# Reading a minibinder interface, mutation by mutation

The starting design is an 84-residue minibinder with three helices and a short strand. Its target is a Burkholderiales phosphatidylserine/phosphatidylglycerophosphate/cardiolipin synthase, possibly just one domain of it.

Target sequence: MSIYVIDGVRINAANDRVTHVRWGQVNPRNNQWANPAGPGIDEVIRAVDAIQGGDEVWTVFPVQGQTVLGPQVTVVVYPGGLEGIETADAANHPGRTMLDLPRI

Starting design: SIEELKARALAVRKELARLTAEQFEKKGSEAMSEFFAELAESGEPDVDAEPFLVPEEHPDYSTPEIAEKAREYLALRAELKAAQ

Predicted complex (target, then binder):
Amino acid sequence: MSIYVIDGVRINAANDRVTHVRWGQVNPRNNQWANPAGPGIDEVIRAVDAIQGGDEVWTVFPVQGQTVLGPQVTVVVYPGGLEGIETADAANHPGRTMLDLPRI
Amino acid sequence: SIEELKARALAVRKELARLTAEQFEKKGSEAMSEFFAELAESGEPDVDAEPFLVPEEHPDYSTPEIAEKAREYLALRAELKAAQ
């Protein structure tokens, strides 16, 4: 079980679903990206697989020059059985949704 | 007194991480609890590196004490940034 952190997204042409994430694991000893090159960009299915495999995926947002922990990410199923991701409990986290993340 | 700000920021960060780990443990997020518990025990005084998992004020992973410490930490980081 590990933690991935998403700090950016690419959204589809319809502007309603995540297609790619900028994300990585975080080193708890210094609160920095585990990979010294920083986070990587992957297709959203990699995040879906991580969550379904038991990893926790969380968001972070820039606030006043600092990176602030946002909501946890969950798997959603769209019409047609397609899998994607959304922030958990979006109604209670205004301004902290996938569409509110920096774009890659 | 940049050294005084650094020492205060480190102390607040360690307490914030400790409280946050306790909160995630209560909420059943084992991975986040372990992450913040390890962060709280880090011996590296690297207040110049920007921490990127500062808990936001929210009942899912915050308490009034956590929210106060997070605000205090962010204010100290802003003061350090301005003093450089």
């Amino acid at each position: 079980m590990s933690i991935y952190v998403i700090d950016g997204v690419r959204i589809n042409a319809a502007n309603d679903r995540v297609t790619h994430v900028r994300w990585g694991q975080v080193n708890p000893r210094n609160n920095q990206w585990a990979n010294p090159a920083g986070p990587g960009i992957d297709e959203v299915i990699r995040a879906v697989d991580a969550i379904q495999g038991g990893d926790e995926v969380w968001t972070v947002f820039p606030v006043q020059g600092q990176t602030v922990l946002g909501p946890q990410v969950t798997v959603v199923v769209y019409p047609g059985g397609l899998e994607g991701i959304e922030t958990a409990d979006a109604a209670n986290h205004p301004g902290r949704t996938m569409l509110d993340l920096p774009r890659i | 007194s940049i050294e005084e700000l650094k020492a205060r920021a480190l102390a607040v960060r360690k307490e914030l991480a400790r409280l946050t780990a306790e909160q995630f443990e209560k909420k059943g997020s084992e991975a986040m609890s372990e992450f913040f518990a390890e962060l709280a025990e880090s011996g590296e005084p690297d207040v110049d590196a920007e921490p990127f998992l500062v808990p936001e004020e929210h009942p899912d992973y915050s308490t009034p004490e956590i929210a106060e410490k997070a605000r205090e930490y962010l204010a100290l980081r802003a003061e350090l940034k301005a003093a450089q």

The binder's F24, M32, F35 and F36 cover a nonpolar patch formed by target I3, V26, W58 and L69. Binder V54 pairs its backbone with target L69, while binder E38 and E56 form salt bridges with target R29 and R96, respectively.

All structures and binding changes here are computed, not measured. Mutations are always in the binder, and each mutant is made from the running best, initially the starting design.

## 1. A31→W/M32→N

In helix 2, A31 touches target M1, I3 and E56, and M32 lies against target I3, W58 and L69. Is this mutant predicted to strengthen or weaken binding?

Result: Predicted to weaken it greatly. No reliable bound structure emerges. Tryptophan may crowd the site, or polar asparagine may suit the nonpolar patch poorly.

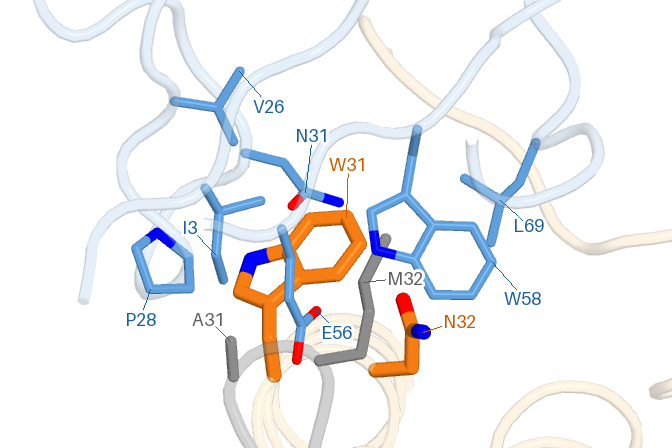
A31→W/M32→N near target I3, E56, W58 and L69, with old side chains gray, new ones orange and target residues blue. Each close-up shows one of several predicted models, with close polar atoms joined by dashes; only those that persist from model to model count as bonds in the text.

## 2. F24→W/M32→H/V54→F/R77→A

F24 and M32 share target W58 and L69, V54 pairs with target L69, and R77 touches target Q66. Should you expect a boost in binding?

Result: No, expect a large decline. The binder cannot be placed with confidence. Three changes around target L69 may spoil the fit, but none can be singled out.

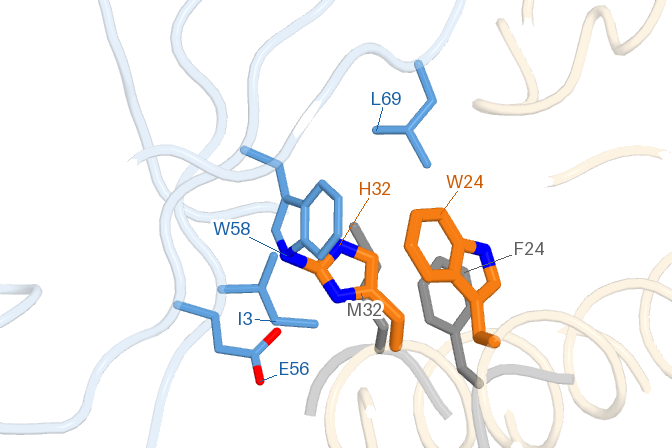
M32→H and F24→W near target I3, E56, W58 and L69.

## 3. P51→F

The loop residue P51 touches only target N31. Is predicted binding lost?

Result: No, it is gained, and this mutant becomes the running best. F51 reaches target V26, N31, Q32, W33 and T67, and binder S42 gains a hydrogen bond to the target R29 backbone. The phenyl ring probably fills space that proline cannot reach.

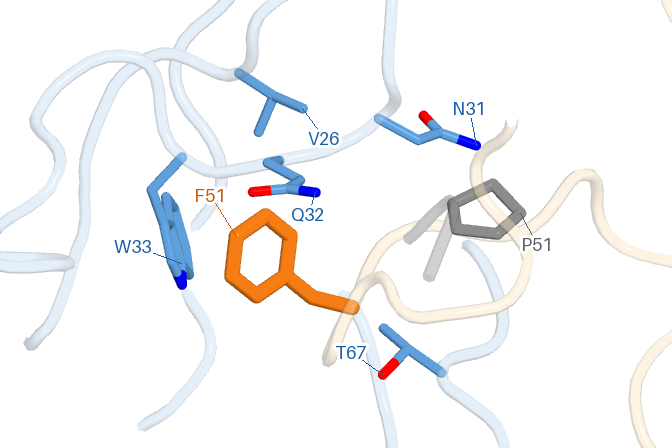
P51→F among target V26, N31, Q32, W33 and T67, with the old binder overlaid on the new pose.

## 4. E30→A/E38→K/P59→Y/Y61→W

E30 grazes target E56, and E38 touches target P28 and pairs with target R29. P59 rests on target H93, and Y61 on target W58. Is this mutant a poorer predicted binder than the running best?

Result: No, it is about equivalent, and is not kept. Y59 adds target P71, and W61 adds target L69, G70 and P71. However, the salt bridge disappears and F51 leaves target Q32 and W33, so gains and losses may cancel.

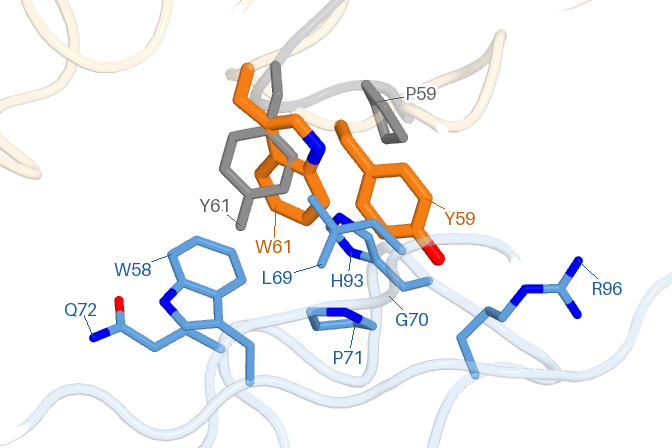
Y61→W and P59→Y near target W58, L69, G70, P71 and H93.

## 5. M32→F/D46→N/F52→L/P55→V

M32 sits on the nonpolar patch, and D46 brushes target N30 and N31. F52 contacts target N31, V60 and L69, and P55 touches target L69. A colleague expects poorer binding. Do the predictions agree?

Result: Yes, predicted binding is far poorer, with no dependable pose. Phenylalanine is nonpolar but may fit less well than flexible methionine, though the other mutations could be responsible.

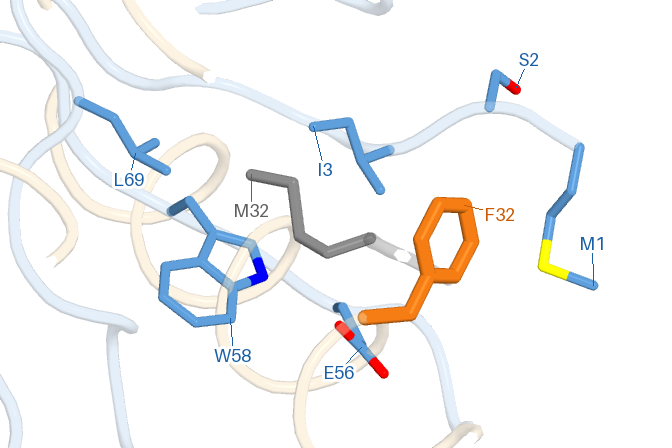
M32→F near target I3, W58 and L69, with the mutant overlaid on the earlier pose.

## 6. A31→K/D60→E

A31 touches target M1, I3 and E56. D60 hydrogen-bonds to target H93, close to the like-charged target D89. Is binding predicted to strengthen or weaken?

Result: Predicted to weaken. K31 loses target M1, and binder S42 loses its bond to the target R29 backbone. E60 stays near target D89 but no longer bonds to H93, perhaps because glutamate is too long.

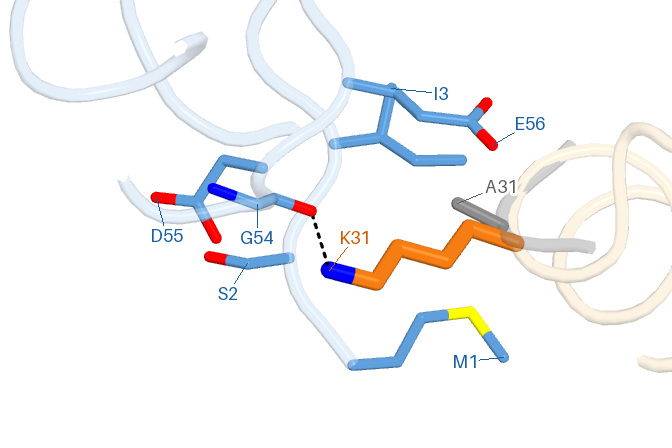
A31→K near target M1, I3 and E56.

## 7. A11→E/L53→M/V54→I/E56→D

L53 pairs its backbone with target T67 and L69. In the running best, A11, V54 and E56 have no lasting target contacts. Should you expect a boost?

Result: Yes, a large boost is predicted, and all four mutations carry forward. I54 takes over the backbone pairing, while M53 nestles against target V5, V60 and L69 and bonds to target N31. D56 pairs with the target L69 backbone and forms a salt bridge with target R96. E11 stays clear of the target. The strand seems to settle into a better register, though no single mutation can be credited.

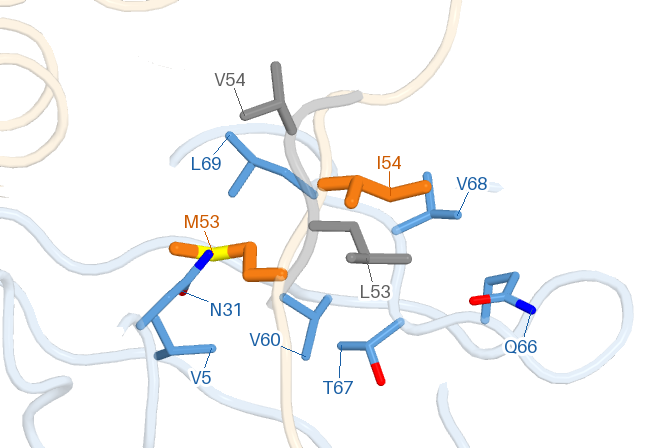
L53→M and V54→I near target V5, N31, V60, T67, V68 and L69.

## 8. F35→I/D46→N/F52→P/Y61→H

F35 covers target I3, V26, N27 and P28. D46 touches target N30, F52 touches target N31, and Y61 contacts target W58, G70 and H93. Is predicted binding lost?

Result: Yes, it declines sharply. I35 loses target V26 and N27, N46 disengages, P52 only skims the surface, and H61 trades its partners for target L69. Replacing three large rings with smaller side chains probably leaves gaps.

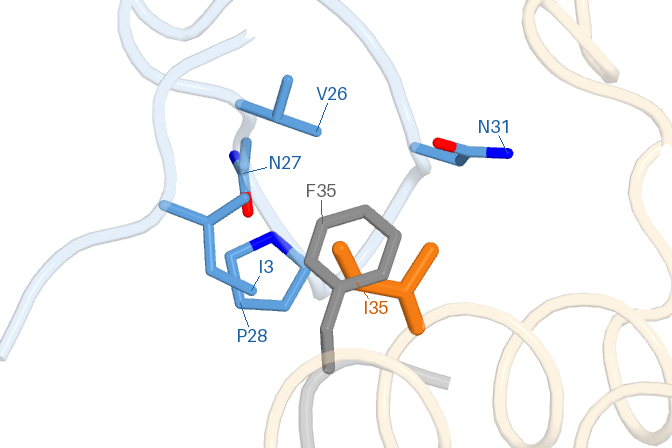
F35→I near target I3, V26, N27, P28 and N31.

## 9. S29→K/A31→K

S29 hydrogen-bonds to target E56 and touches target W58, while A31 contacts target M1, I3 and E56. Is this a poorer predicted binder than the running best?

Result: No, it is a better one, and becomes the running best. K29 rests on target W58 and bonds to target Q72, while K31 touches target M1 and E56. Positive charge may suit the area around target E56, although no salt bridge appears. A31→K was also in mutant 6, so its partner mutation or the background evidently matters.

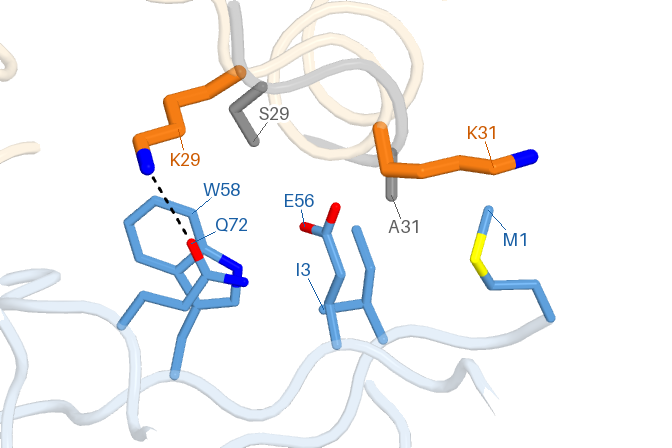
A31→K and S29→K near target M1, I3, E56, W58 and Q72.

## 10. K31→A/A49→G/F51→P/I54→V

K31 touches target M1 and E56, and A49 touches target Q32. F51 contacts target V26, Q32, W33 and T67, and I54 pairs with target T67 and L69. A colleague expects poorer binding. Do the predictions agree?

Result: Yes, by a wide margin. A31 keeps its neighbours, but G49 loses contact, P51 touches only target Q66, and V54 pairs only with target L69. Removing the ring and loosening the strand probably both hurt.

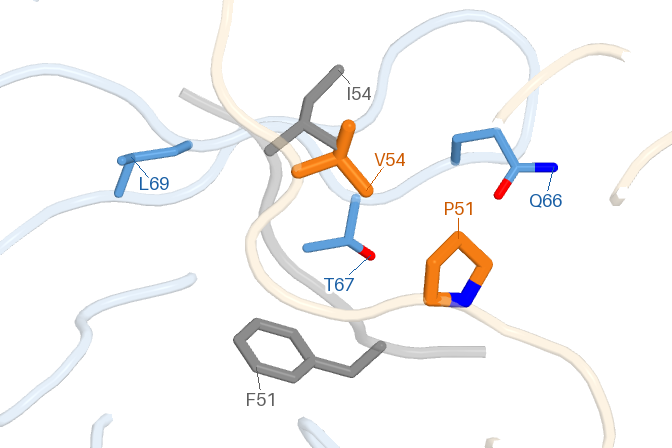
F51→P and I54→V near target Q66, T67 and L69, with the old binder overlaid on the new pose.

## 11. D60→P

D60 hydrogen-bonds to target H93 and sits near the negative target D89. Is binding predicted to strengthen or weaken?

Result: Predicted to weaken greatly. P60 merely brushes target N92 and H93, and binder D56 and H58 lose bonds to the target backbone. As with glutamate in mutant 6, the H93 bond vanishes, suggesting that it outweighs any charge repulsion. Proline may also distort the loop.

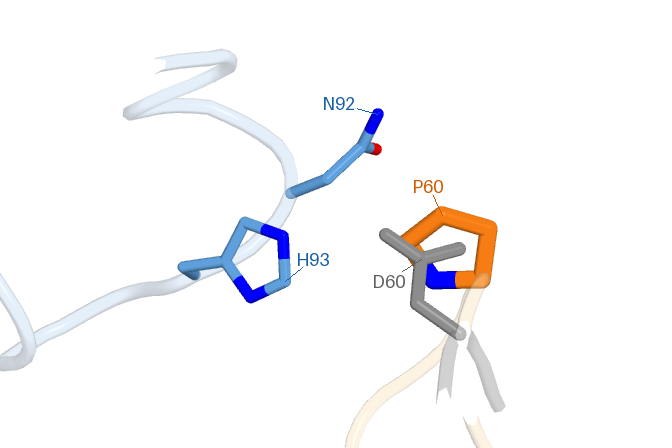
D60→P beside target N92 and H93.

## 12. K29→W/S42→Q

K29 contacts target W58 and Q72, and S42 bonds to the target R29 backbone. Should you expect a boost?

Result: No, expect a steep decline. W29 keeps both partners. Q42 still bonds to target R29, but not to its backbone, and binder L39 loses its backbone bond to target P28. Longer glutamine may push this region apart, though new bonds form elsewhere and the contacts do not fully explain the drop.

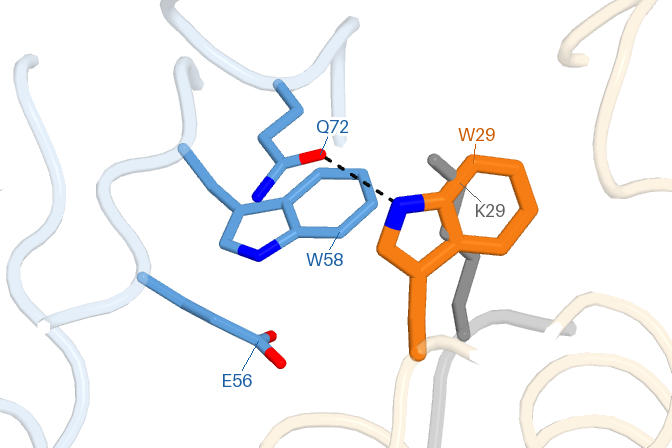
K29→W near target E56, W58 and Q72.

## 13. F52→Q

The loop residue F52 lies against target N31. Is predicted binding lost?

Result: Yes, it declines. Q52 only grazes target N31 and T67, binder I54 leaves target V68, and binder D56 loses its bond to target L69. The ring may brace the neighbouring strand.

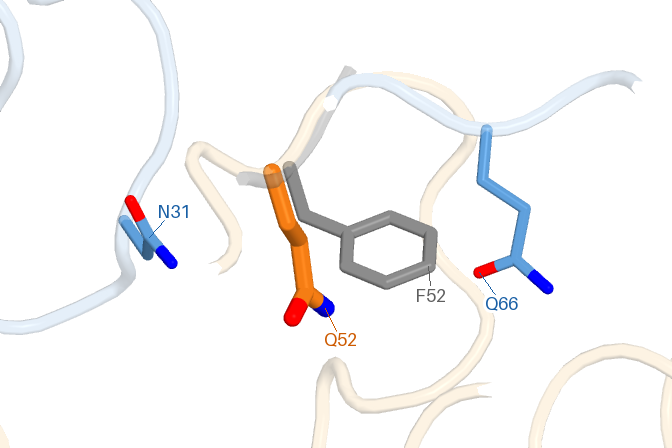
F52→Q near target N31 and Q66.

## 14. E38→D/E44→D

E38 touches target P28, and E44 forms a salt bridge with target R29. Is this a poorer predicted binder than the running best?

Result: Yes, much poorer. D38 still touches target P28, but D44 loses steady contact, and binder A49 and F51 leave target Q32. Aspartate keeps the charge but is probably too short to reach the arginine.

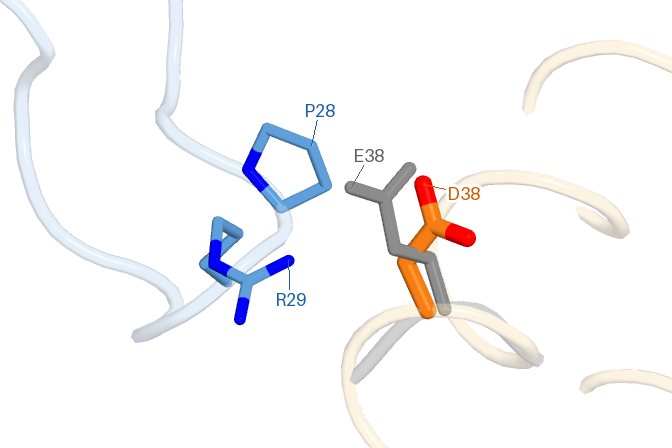
E38→D beside target P28 and R29.

## 15. M32→Q/F52→L/I54→L/P55→A

M32 sits on the nonpolar patch, and F52 on target N31. I54 lies along target T67, V68 and L69, and P55 brushes the latter two. A colleague expects poorer binding. Do the predictions agree?

Result: Yes, predicted binding is far poorer, and no trustworthy pose is found. Glutamine brings polarity to the patch, and leucine favors strands less than isoleucine does. Either could contribute, as could losing the F52 ring.

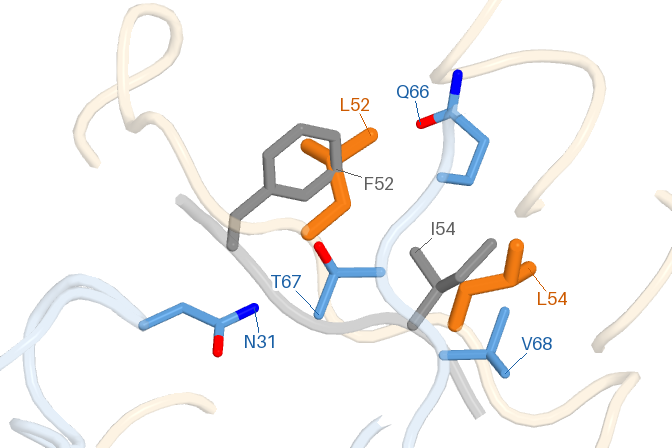
F52→L and I54→L near target N31, Q66, T67 and V68, with the mutant overlaid on the earlier pose.

## 16. E44→D/F51→Y

E44 pairs with target R29, and F51 contacts target V26, Q32, W33 and T67. Is binding predicted to strengthen or weaken?

Result: Predicted to weaken greatly. D44 again loses the salt bridge, and Y51 touches only target N31. The site may lack room for a hydroxyl, but the two effects cannot be separated.

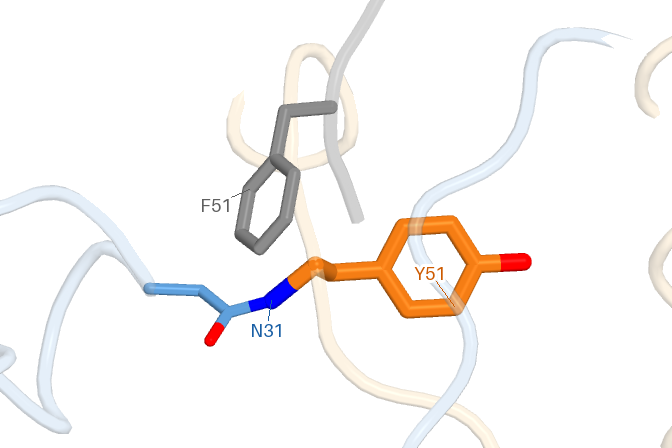
F51→Y beside target N31, with the old binder overlaid on the new pose.

## 17. E44→D/F51→L/F52→Q/H58→S

E44 pairs with target R29, F51 occupies the site by target W33, and F52 touches target N31. H58 bonds to the target N92 backbone and rests on target H93. Should you expect a boost?

Result: No, expect a large decline. The binder shifts, and none of the new residues holds a steady contact. Several anchors are probably lost at once.

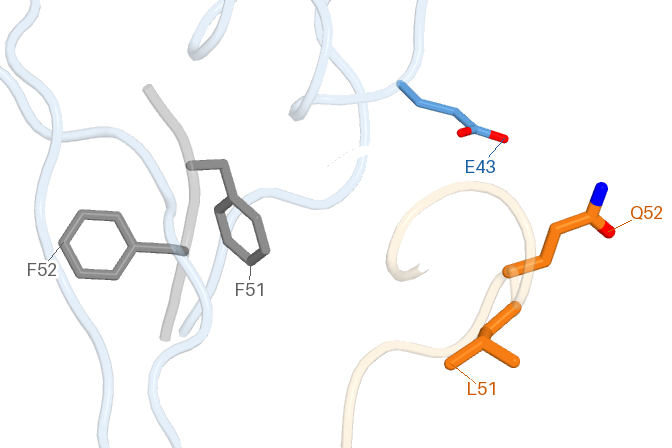
F51→L and F52→Q with target E43, the old binder overlaid on the new pose.

## 18. E38→D

E38, in helix 2, rests on target P28. Is predicted binding lost?

Result: Yes, it declines, though less than in mutant 14, suggesting that E44→D added harm there. D38 keeps target P28, while the distant binder D56 loses its bond to target L69. Local contacts do not explain this, but aspartate's weaker preference for helices might.

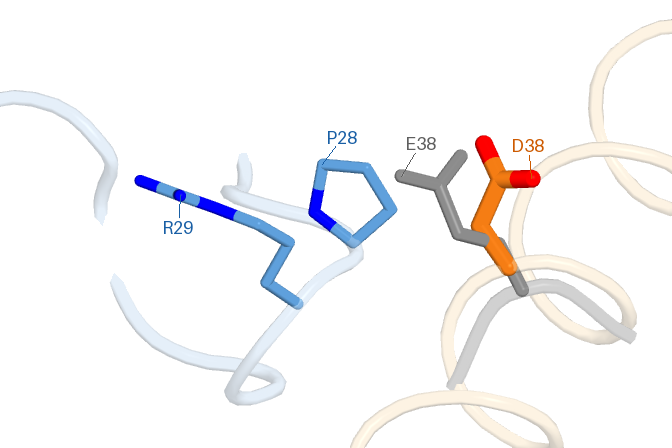
E38→D near target P28 and R29.

## What this target wants

The overall best is mutant 9, which carries A11→E/S29→K/A31→K/P51→F/L53→M/V54→I/E56→D. It has a confidently modelled interface and is predicted to bind far better than the starting design.

Final design: SIEELKARALEVRKELARLTAEQFEKKGKEKMSEFFAELAESGEPDVDAEFFMIPDEHPDYSTPEIAEKAREYLALRAELKAAQ

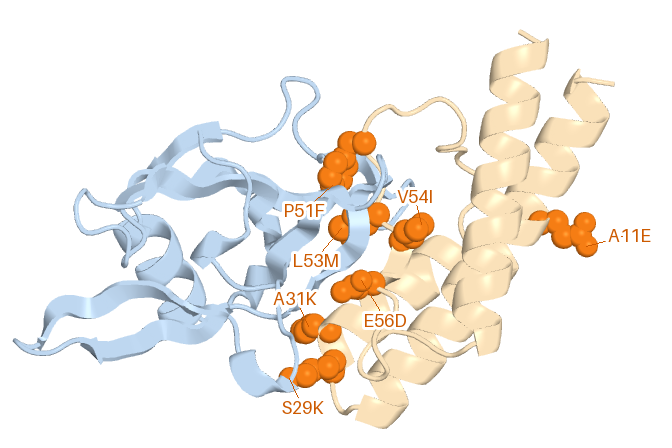
The final complex, with the target pale blue, the binder pale orange and side chains that differ from the start as orange spheres.

The predictions favor nonpolar cover over target I3, V26, W58 and L69, supplied by binder F24, M32, F35 and F36. Every mutant replacing M32 loses a reliable pose, although each has other changes too. Phenylalanine is favored at binder position 51, against target V26, Q32, W33 and T67, and at 52, against target N31. Binder M53, I54 and D56, introduced together, combine nonpolar packing, backbone pairing along target T67 to L69, and a salt bridge with target R96.

At the edges, the predictions favor polar side chains of the right length: binder S42 and E44 for target R29, E38 beside target P28, and D60 for target H93. Lysines at binder positions 29 and 31 help as a pair.

The predictions argue against shortening either glutamate, placing proline at binder position 60, or giving up the rings at 51 and 52. Even a swap that preserves charge can lower predicted binding.